The target is a ribosomal protein/NADH dehydrogenase domain-containing protein from Saccharomycetales, possibly a single domain of it: MSTKLVLSKSLRELRFFFSQTGSESAAVKSFLNKEYKTIKDSNPHLPVLIRECSNISPALIMRFEKGVEVKKSLDKLTEEEISSVLTKAIN

The starting binder is a 117-residue nanobody: QLQLVESGGGLVQAGGSMRLSCAASGFTDDYRVGWHRQAPGKQRELVAKILDEYIKYDDSVKGRFTISRDNTKNTVYLQMNSLKVEDTAVYYCAALDLDYIPPRSYWGQGTQVTVSS

Numbering runs sequentially along each chain, with no antibody scheme. The site on the target spans strand residues A59, K71, K72 and S73, loop residues S57 and D75 to T78, and helical residues E80, E81, S84, V85 and K88. All structures and outcomes here are computed rather than measured, so read every effect on binding as a prediction.

At the start, binder D29 and D52 form salt bridges with target K88, binder D30 and D99 with target K72, and binder R32 and K49 with target E81. CDR2 rests against the helix, while CDR3 lies along the strand and loop. Each step tests one mutation on the current lead, the best design so far.

Step 1. Given R32K in CDR1, the variant is expected to fall far short of the starting design in binding. R32 pairs with target E81 and hydrogen-bonds to the backbone of target K76, whereas the lysine variant cannot be placed reliably. Lysine keeps the charge, but probably cannot span both partners as arginine's broad guanidinium group does.

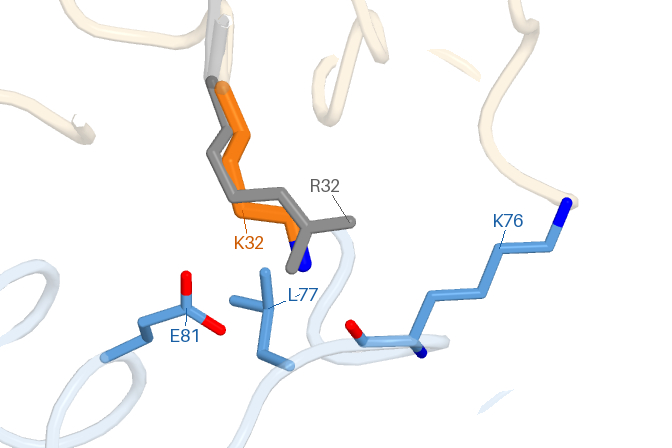
R32K overlaid on the earlier pose, with the old side chain gray, the new one orange, and target K76, L77 and E81 blue. Each close-up shows one of several predicted models, with close polar atoms joined by dashes; the text follows the consensus of the predictions, so the two can differ.

Step 2. Introduced into CDR2, Y54R gives a predicted affinity that is severely compromised. Y54 lies against target E80 and E81, and with arginine no convincing complex emerges. A positive charge looks suited to two glutamates, but apparently does not make up for the tyrosine's packing.

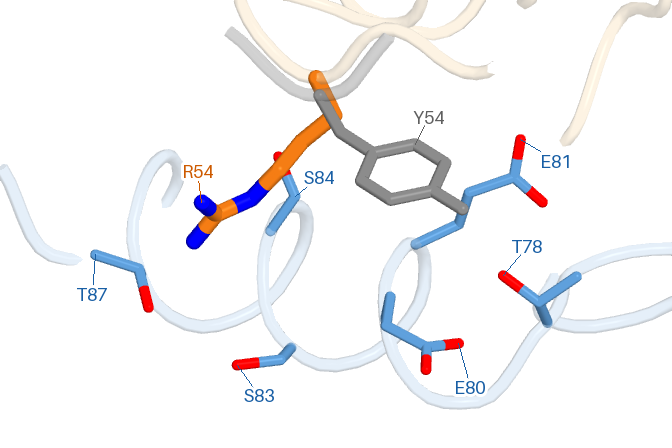
Y54R overlaid on the earlier pose, near target E80, E81 and S84.

Step 3. Once P102G is made in CDR3, the binder is predicted to bind more loosely. The proline only grazes target S57 and D75, and glycine makes no lasting contact, but neighboring binder I101 loses its packing against target A59 and S73. The rigid proline may serve to hold the loop in shape.

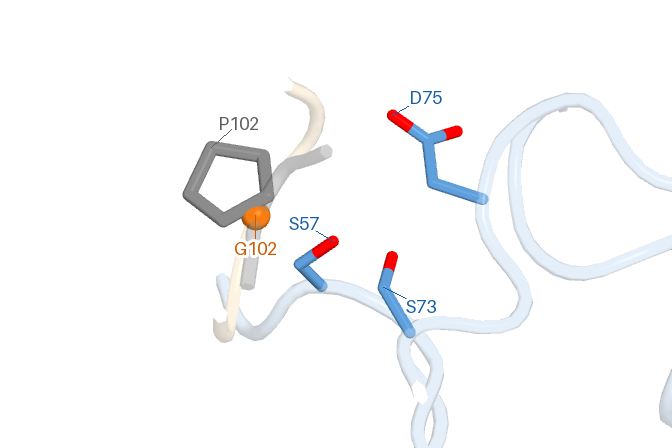
P102G with target S57, S73 and D75.

Step 4. With L96E present in CDR3, the binder's modeled hold loosens sharply. L96 rests against target K76, and the glutamate variant finds no dependable binding position. Lysine has a long hydrocarbon stem, which may be why a nonpolar partner does better here than an opposite charge.

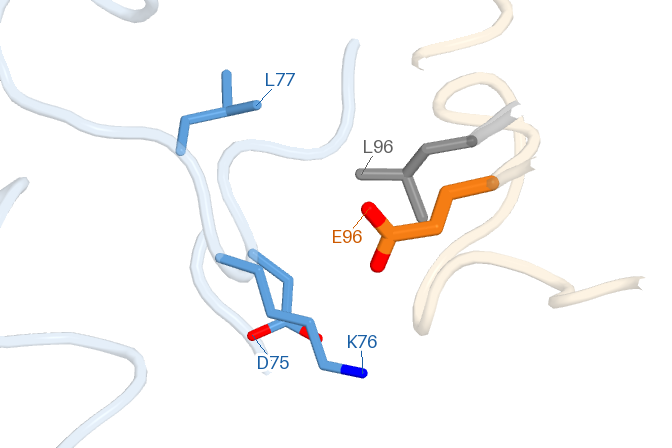
L96E with target D75, K76 and L77.

Step 5. What Y54F does to predicted binding is reduce it. The ring still touches target E80, but trades target E81 for S84. Only the hydroxyl has been removed, which suggests that it helps seat the ring on this polar stretch of helix.

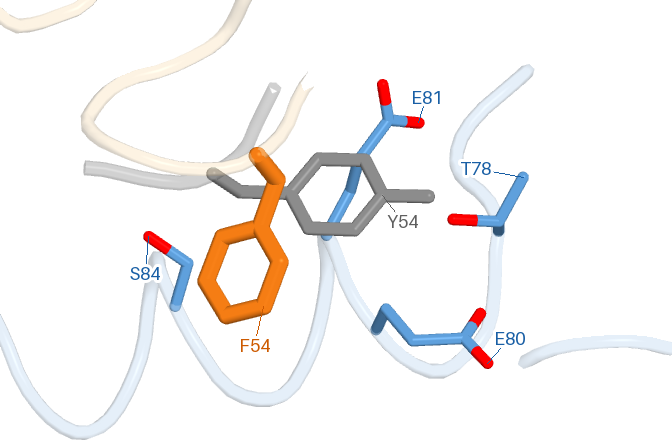
Y54F with target T78, E80, E81 and S84.

Step 6. Given L96Y, the variant is expected to bind far more weakly than the current lead, still the starting design. Where leucine meets target K76, tyrosine leaves the model without a trustworthy arrangement. Together with L96E, this suggests a need for a nonpolar side chain of modest size.

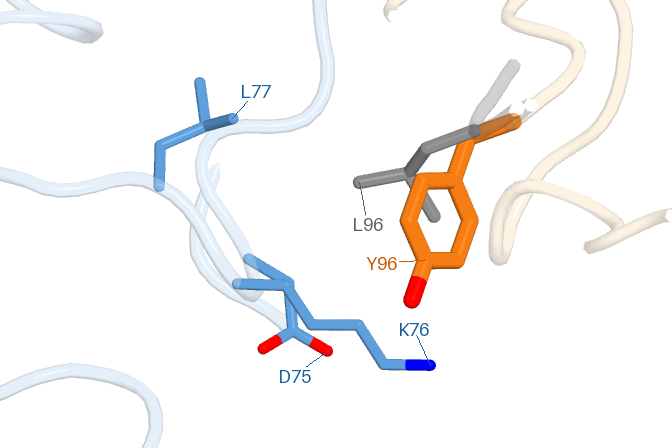
L96Y overlaid on the earlier pose, near target D75, K76 and L77.

Step 7. Introduced into CDR3, L98I gives a predicted affinity that is greatly improved. Isoleucine keeps leucine's backbone-to-backbone hydrogen bond with target S73 and its contact with target L77, and adds packing against target K72 and S73. Branching close to the backbone favors an extended chain and may fit the target's strand more snugly. This variant becomes the current lead.

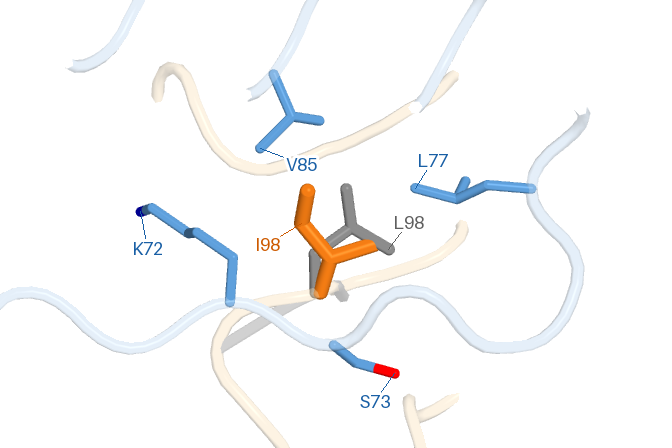
L98I with target K72, S73, L77 and V85.

Step 8. Once Y100N is made in CDR3, the binder is predicted to bind much as before. Either side chain merely brushes target S73, so the ring seems dispensable. Binder I98 loses its packing against that serine at no evident cost, and the lead keeps Y100.

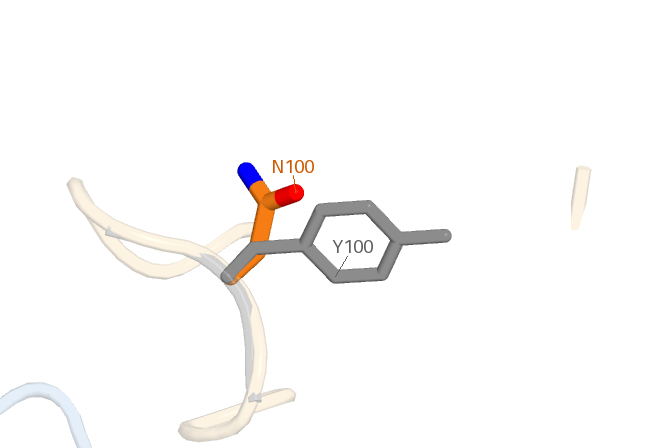
Y100N, with no target residue near enough to draw.

Step 9. With I98S present, the binder's hold is expected to loosen greatly. Serine retains the backbone hydrogen bond and contact with target S73, but gives up target K72 and L77, and binder Y54 slips off target E81. New polar links, from binder D29 and D30 to target K88 and from binder D52 to target S84, do not compensate. Nonpolar bulk appears to matter at position 98, and isoleucine stays.

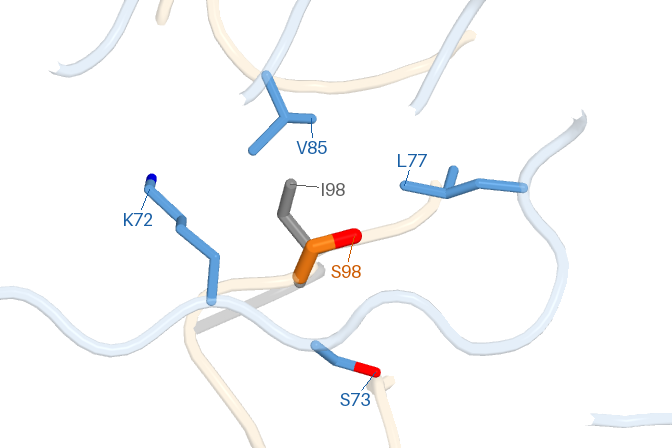
I98S with target K72, S73, L77 and V85.

Step 10. What D52Y in CDR2 does to predicted binding is improve it. Aspartate touches target K88 and forms a salt bridge with it, while tyrosine gives up the bridge and lies across target S84, V85 and K88. Binder L51 also gains contact with target L77, though binder I98 stops packing against target S73. Covering more helix seems worth the lost charge, perhaps because binder D29 still pairs with that lysine. The current lead now carries L98I and D52Y.

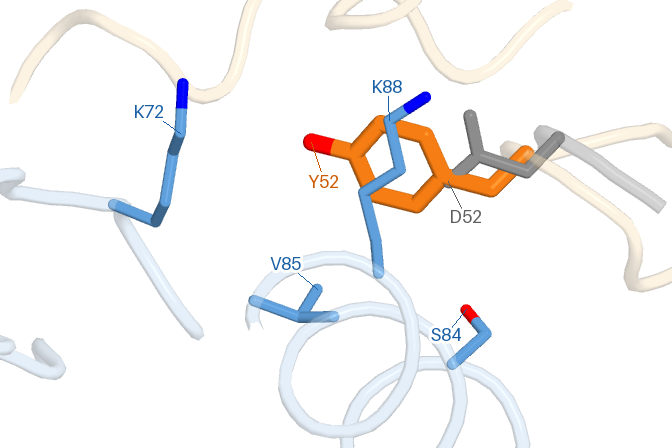
D52Y with target K72, S84, V85 and K88.

Step 11. Given Y54R on this new background, the variant is expected to fall short of the current lead in binding. Arginine touches target E80 and hydrogen-bonds to its backbone and to target S84, which also gains a bond from binder E53. However, neither position 54 nor binder K49 now packs against target E81. Extra hydrogen bonds apparently cannot replace that packing, so Y54 remains.

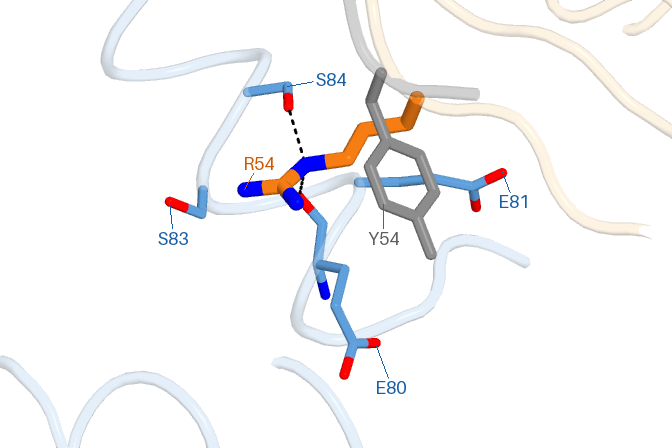
Y54R with target E80, E81, S83 and S84.

Step 12. Introduced into the lead, Y100H gives a computed affinity that is essentially conserved. Histidine, like tyrosine, only skims target S73, which again suggests a peripheral position. The mutation is not carried forward.

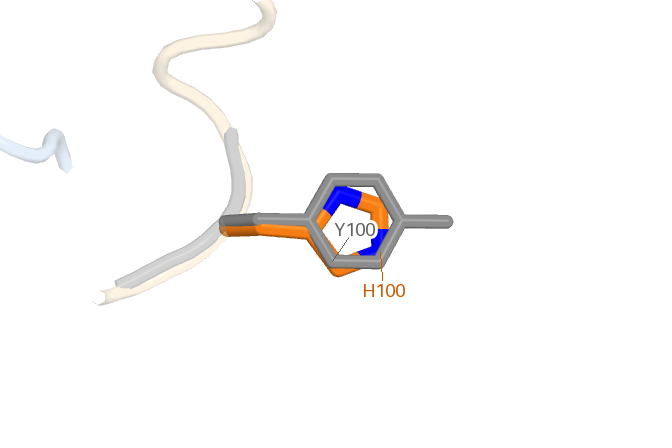
Y100H, with no target residue within drawing range.

Step 13. Once D29E is made in CDR1, the binder is predicted to bind about as well as before. The salt bridge with target K88 survives the longer side chain, plausibly because lysine is flexible. Binder I101 loses a contact with target K72, and the lead retains D29.

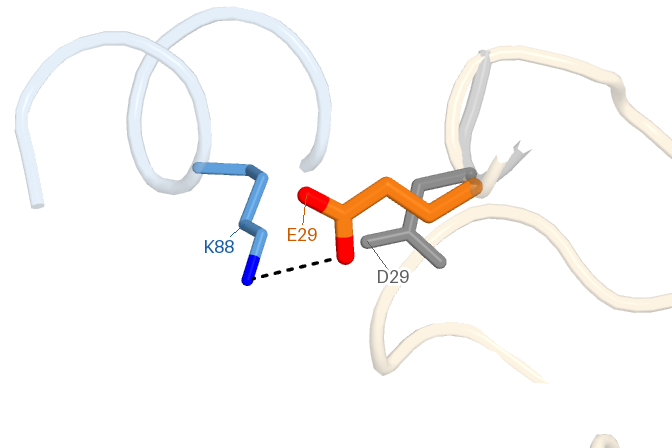
D29E with target K88.

Step 14. With D99K present in CDR3, the modeled hold stays about level. The salt bridge with target K72 gives way to glancing contact with target K71 and K72, and binder I98 loses touch with target L77. The contacts do not explain why these losses cost so little. The lead is unchanged.

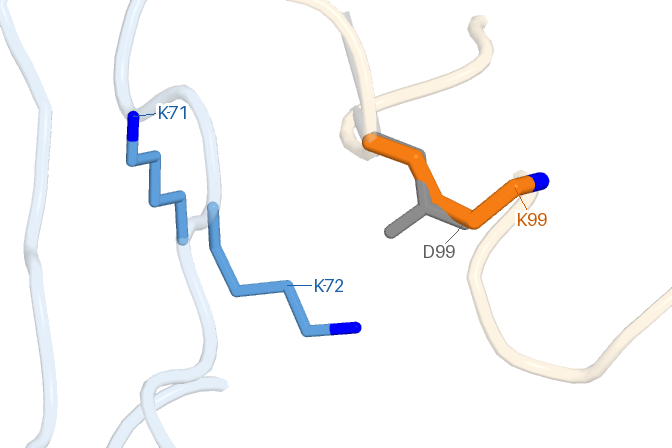
D99K with target K71 and K72.

Step 15. What P103A in CDR3 does to predicted binding is essentially nothing. Proline's packing against target S73 and D75 is replaced by a backbone hydrogen bond to target S73, while binder I101 loses contact with target K72. The gain and losses may roughly cancel, and P103 stays.

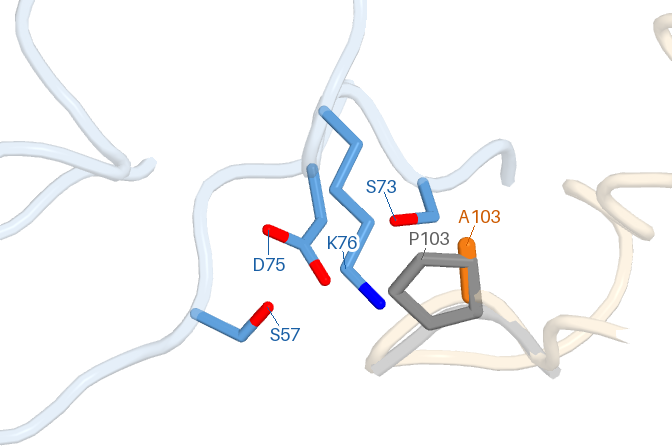
P103A with target S57, S73, D75 and K76.

Step 16. Given P102H, the variant is expected to fall far short of the current lead in binding. Proline lightly touches target S57, S73 and D75, and histidine only the first of these. Binder I101 also comes away from target K72 and S73. Both glycine and histidine disturb this neighbor, supporting a loop-shaping role for P102.

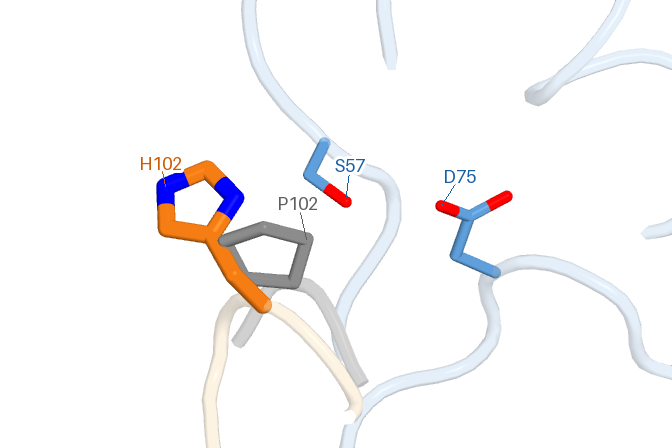
P102H with target S57 and D75.

Step 17. Introduced into the lead, Y52K gives a predicted affinity that is drastically reduced. The ring covering target S84, V85 and K88 is gone, and no reliable complex is found. Unlike either aspartate or tyrosine, lysine probably repels target K88.

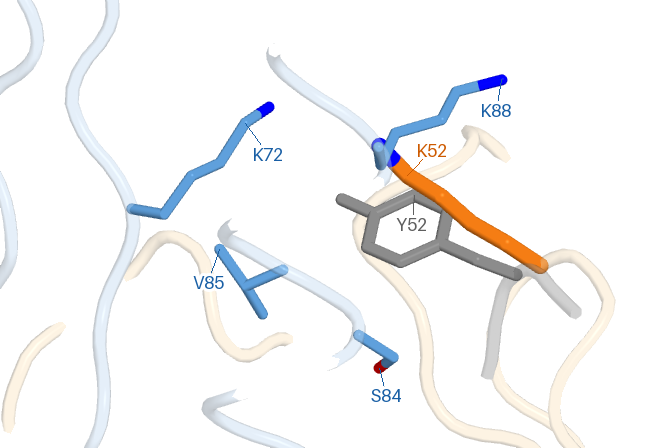
Y52K overlaid on the earlier pose, near target K72, S84, V85 and K88.

Step 18. Once S105D is made in CDR3, the binder is predicted to bind much as it did. Serine scarcely reaches target K76, whereas aspartate forms a salt bridge with it. The cost of pulling water away from both charges may offset their attraction. The lead keeps S105.

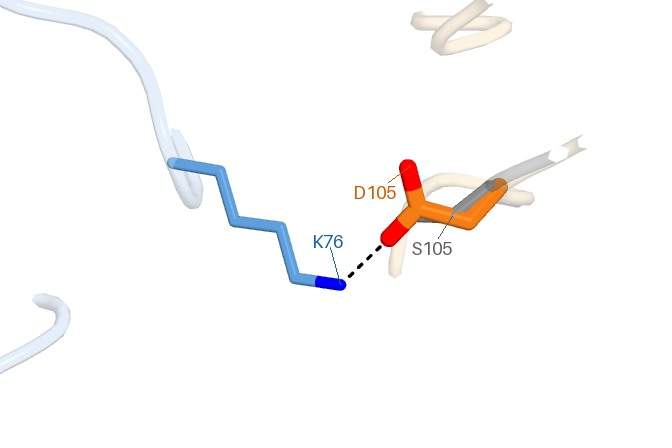
S105D with target K76.

Step 19. With R32W present, the binder's hold is expected to loosen dramatically. In the lead, R32 packs and pairs with target E81 while bonding to the backbone of target K76. The tryptophan variant has no credible placement, and like lysine, this bulky neutral ring presumably cannot do both jobs.

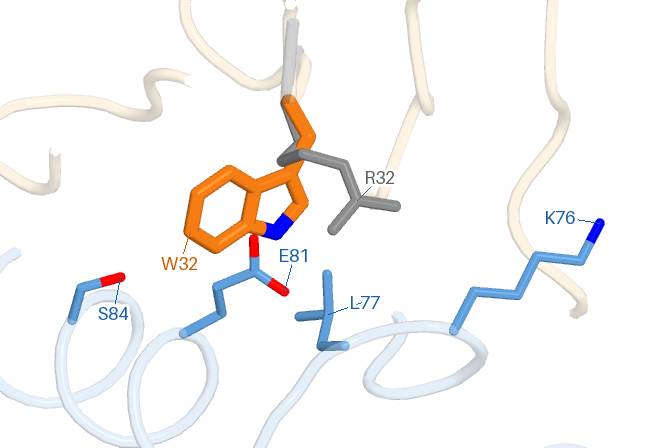
R32W overlaid on the earlier pose, near target K76, L77, E81 and S84.

The best design overall carries D52Y and L98I, has a confidently modeled interface, and is predicted to bind far better than the start: QLQLVESGGGLVQAGGSMRLSCAASGFTDDYRVGWHRQAPGKQRELVAKILYEYIKYDDSVKGRFTISRDNTKNTVYLQMNSLKVEDTAVYYCAALDIDYIPPRSYWGQGTQVTVSS

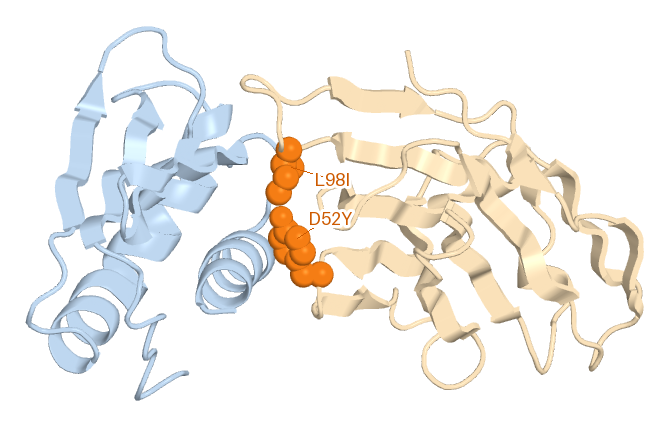
The final complex, with the target pale blue, the binder pale orange, and the side chains changed by D52Y and L98I as orange spheres.

Against this target, the predictions favor close packing around a charged anchor. That anchor is arginine at binder position 32, linking target E81 to the backbone of target K76. On the target's helix they favor two tyrosines, binder Y52 across target S84, V85 and K88, and binder Y54 against target E80 and E81. In CDR3 they favor leucine at 96 beside target K76, isoleucine at 98 against target K72 and L77 with its backbone bonded to target S73, and proline at 102, which appears to position binder I101.

Binder positions 29, 99, 100, 103 and 105 tolerate the mutations tried, without predicted gain. The models argue against replacing binder R32 or P102, placing a positive charge at 52 or 54, putting an acid or a large ring at 96, or shrinking 98 to a small polar residue. A new salt bridge or hydrogen bond is not enough in itself to raise predicted affinity, particularly when it costs packing.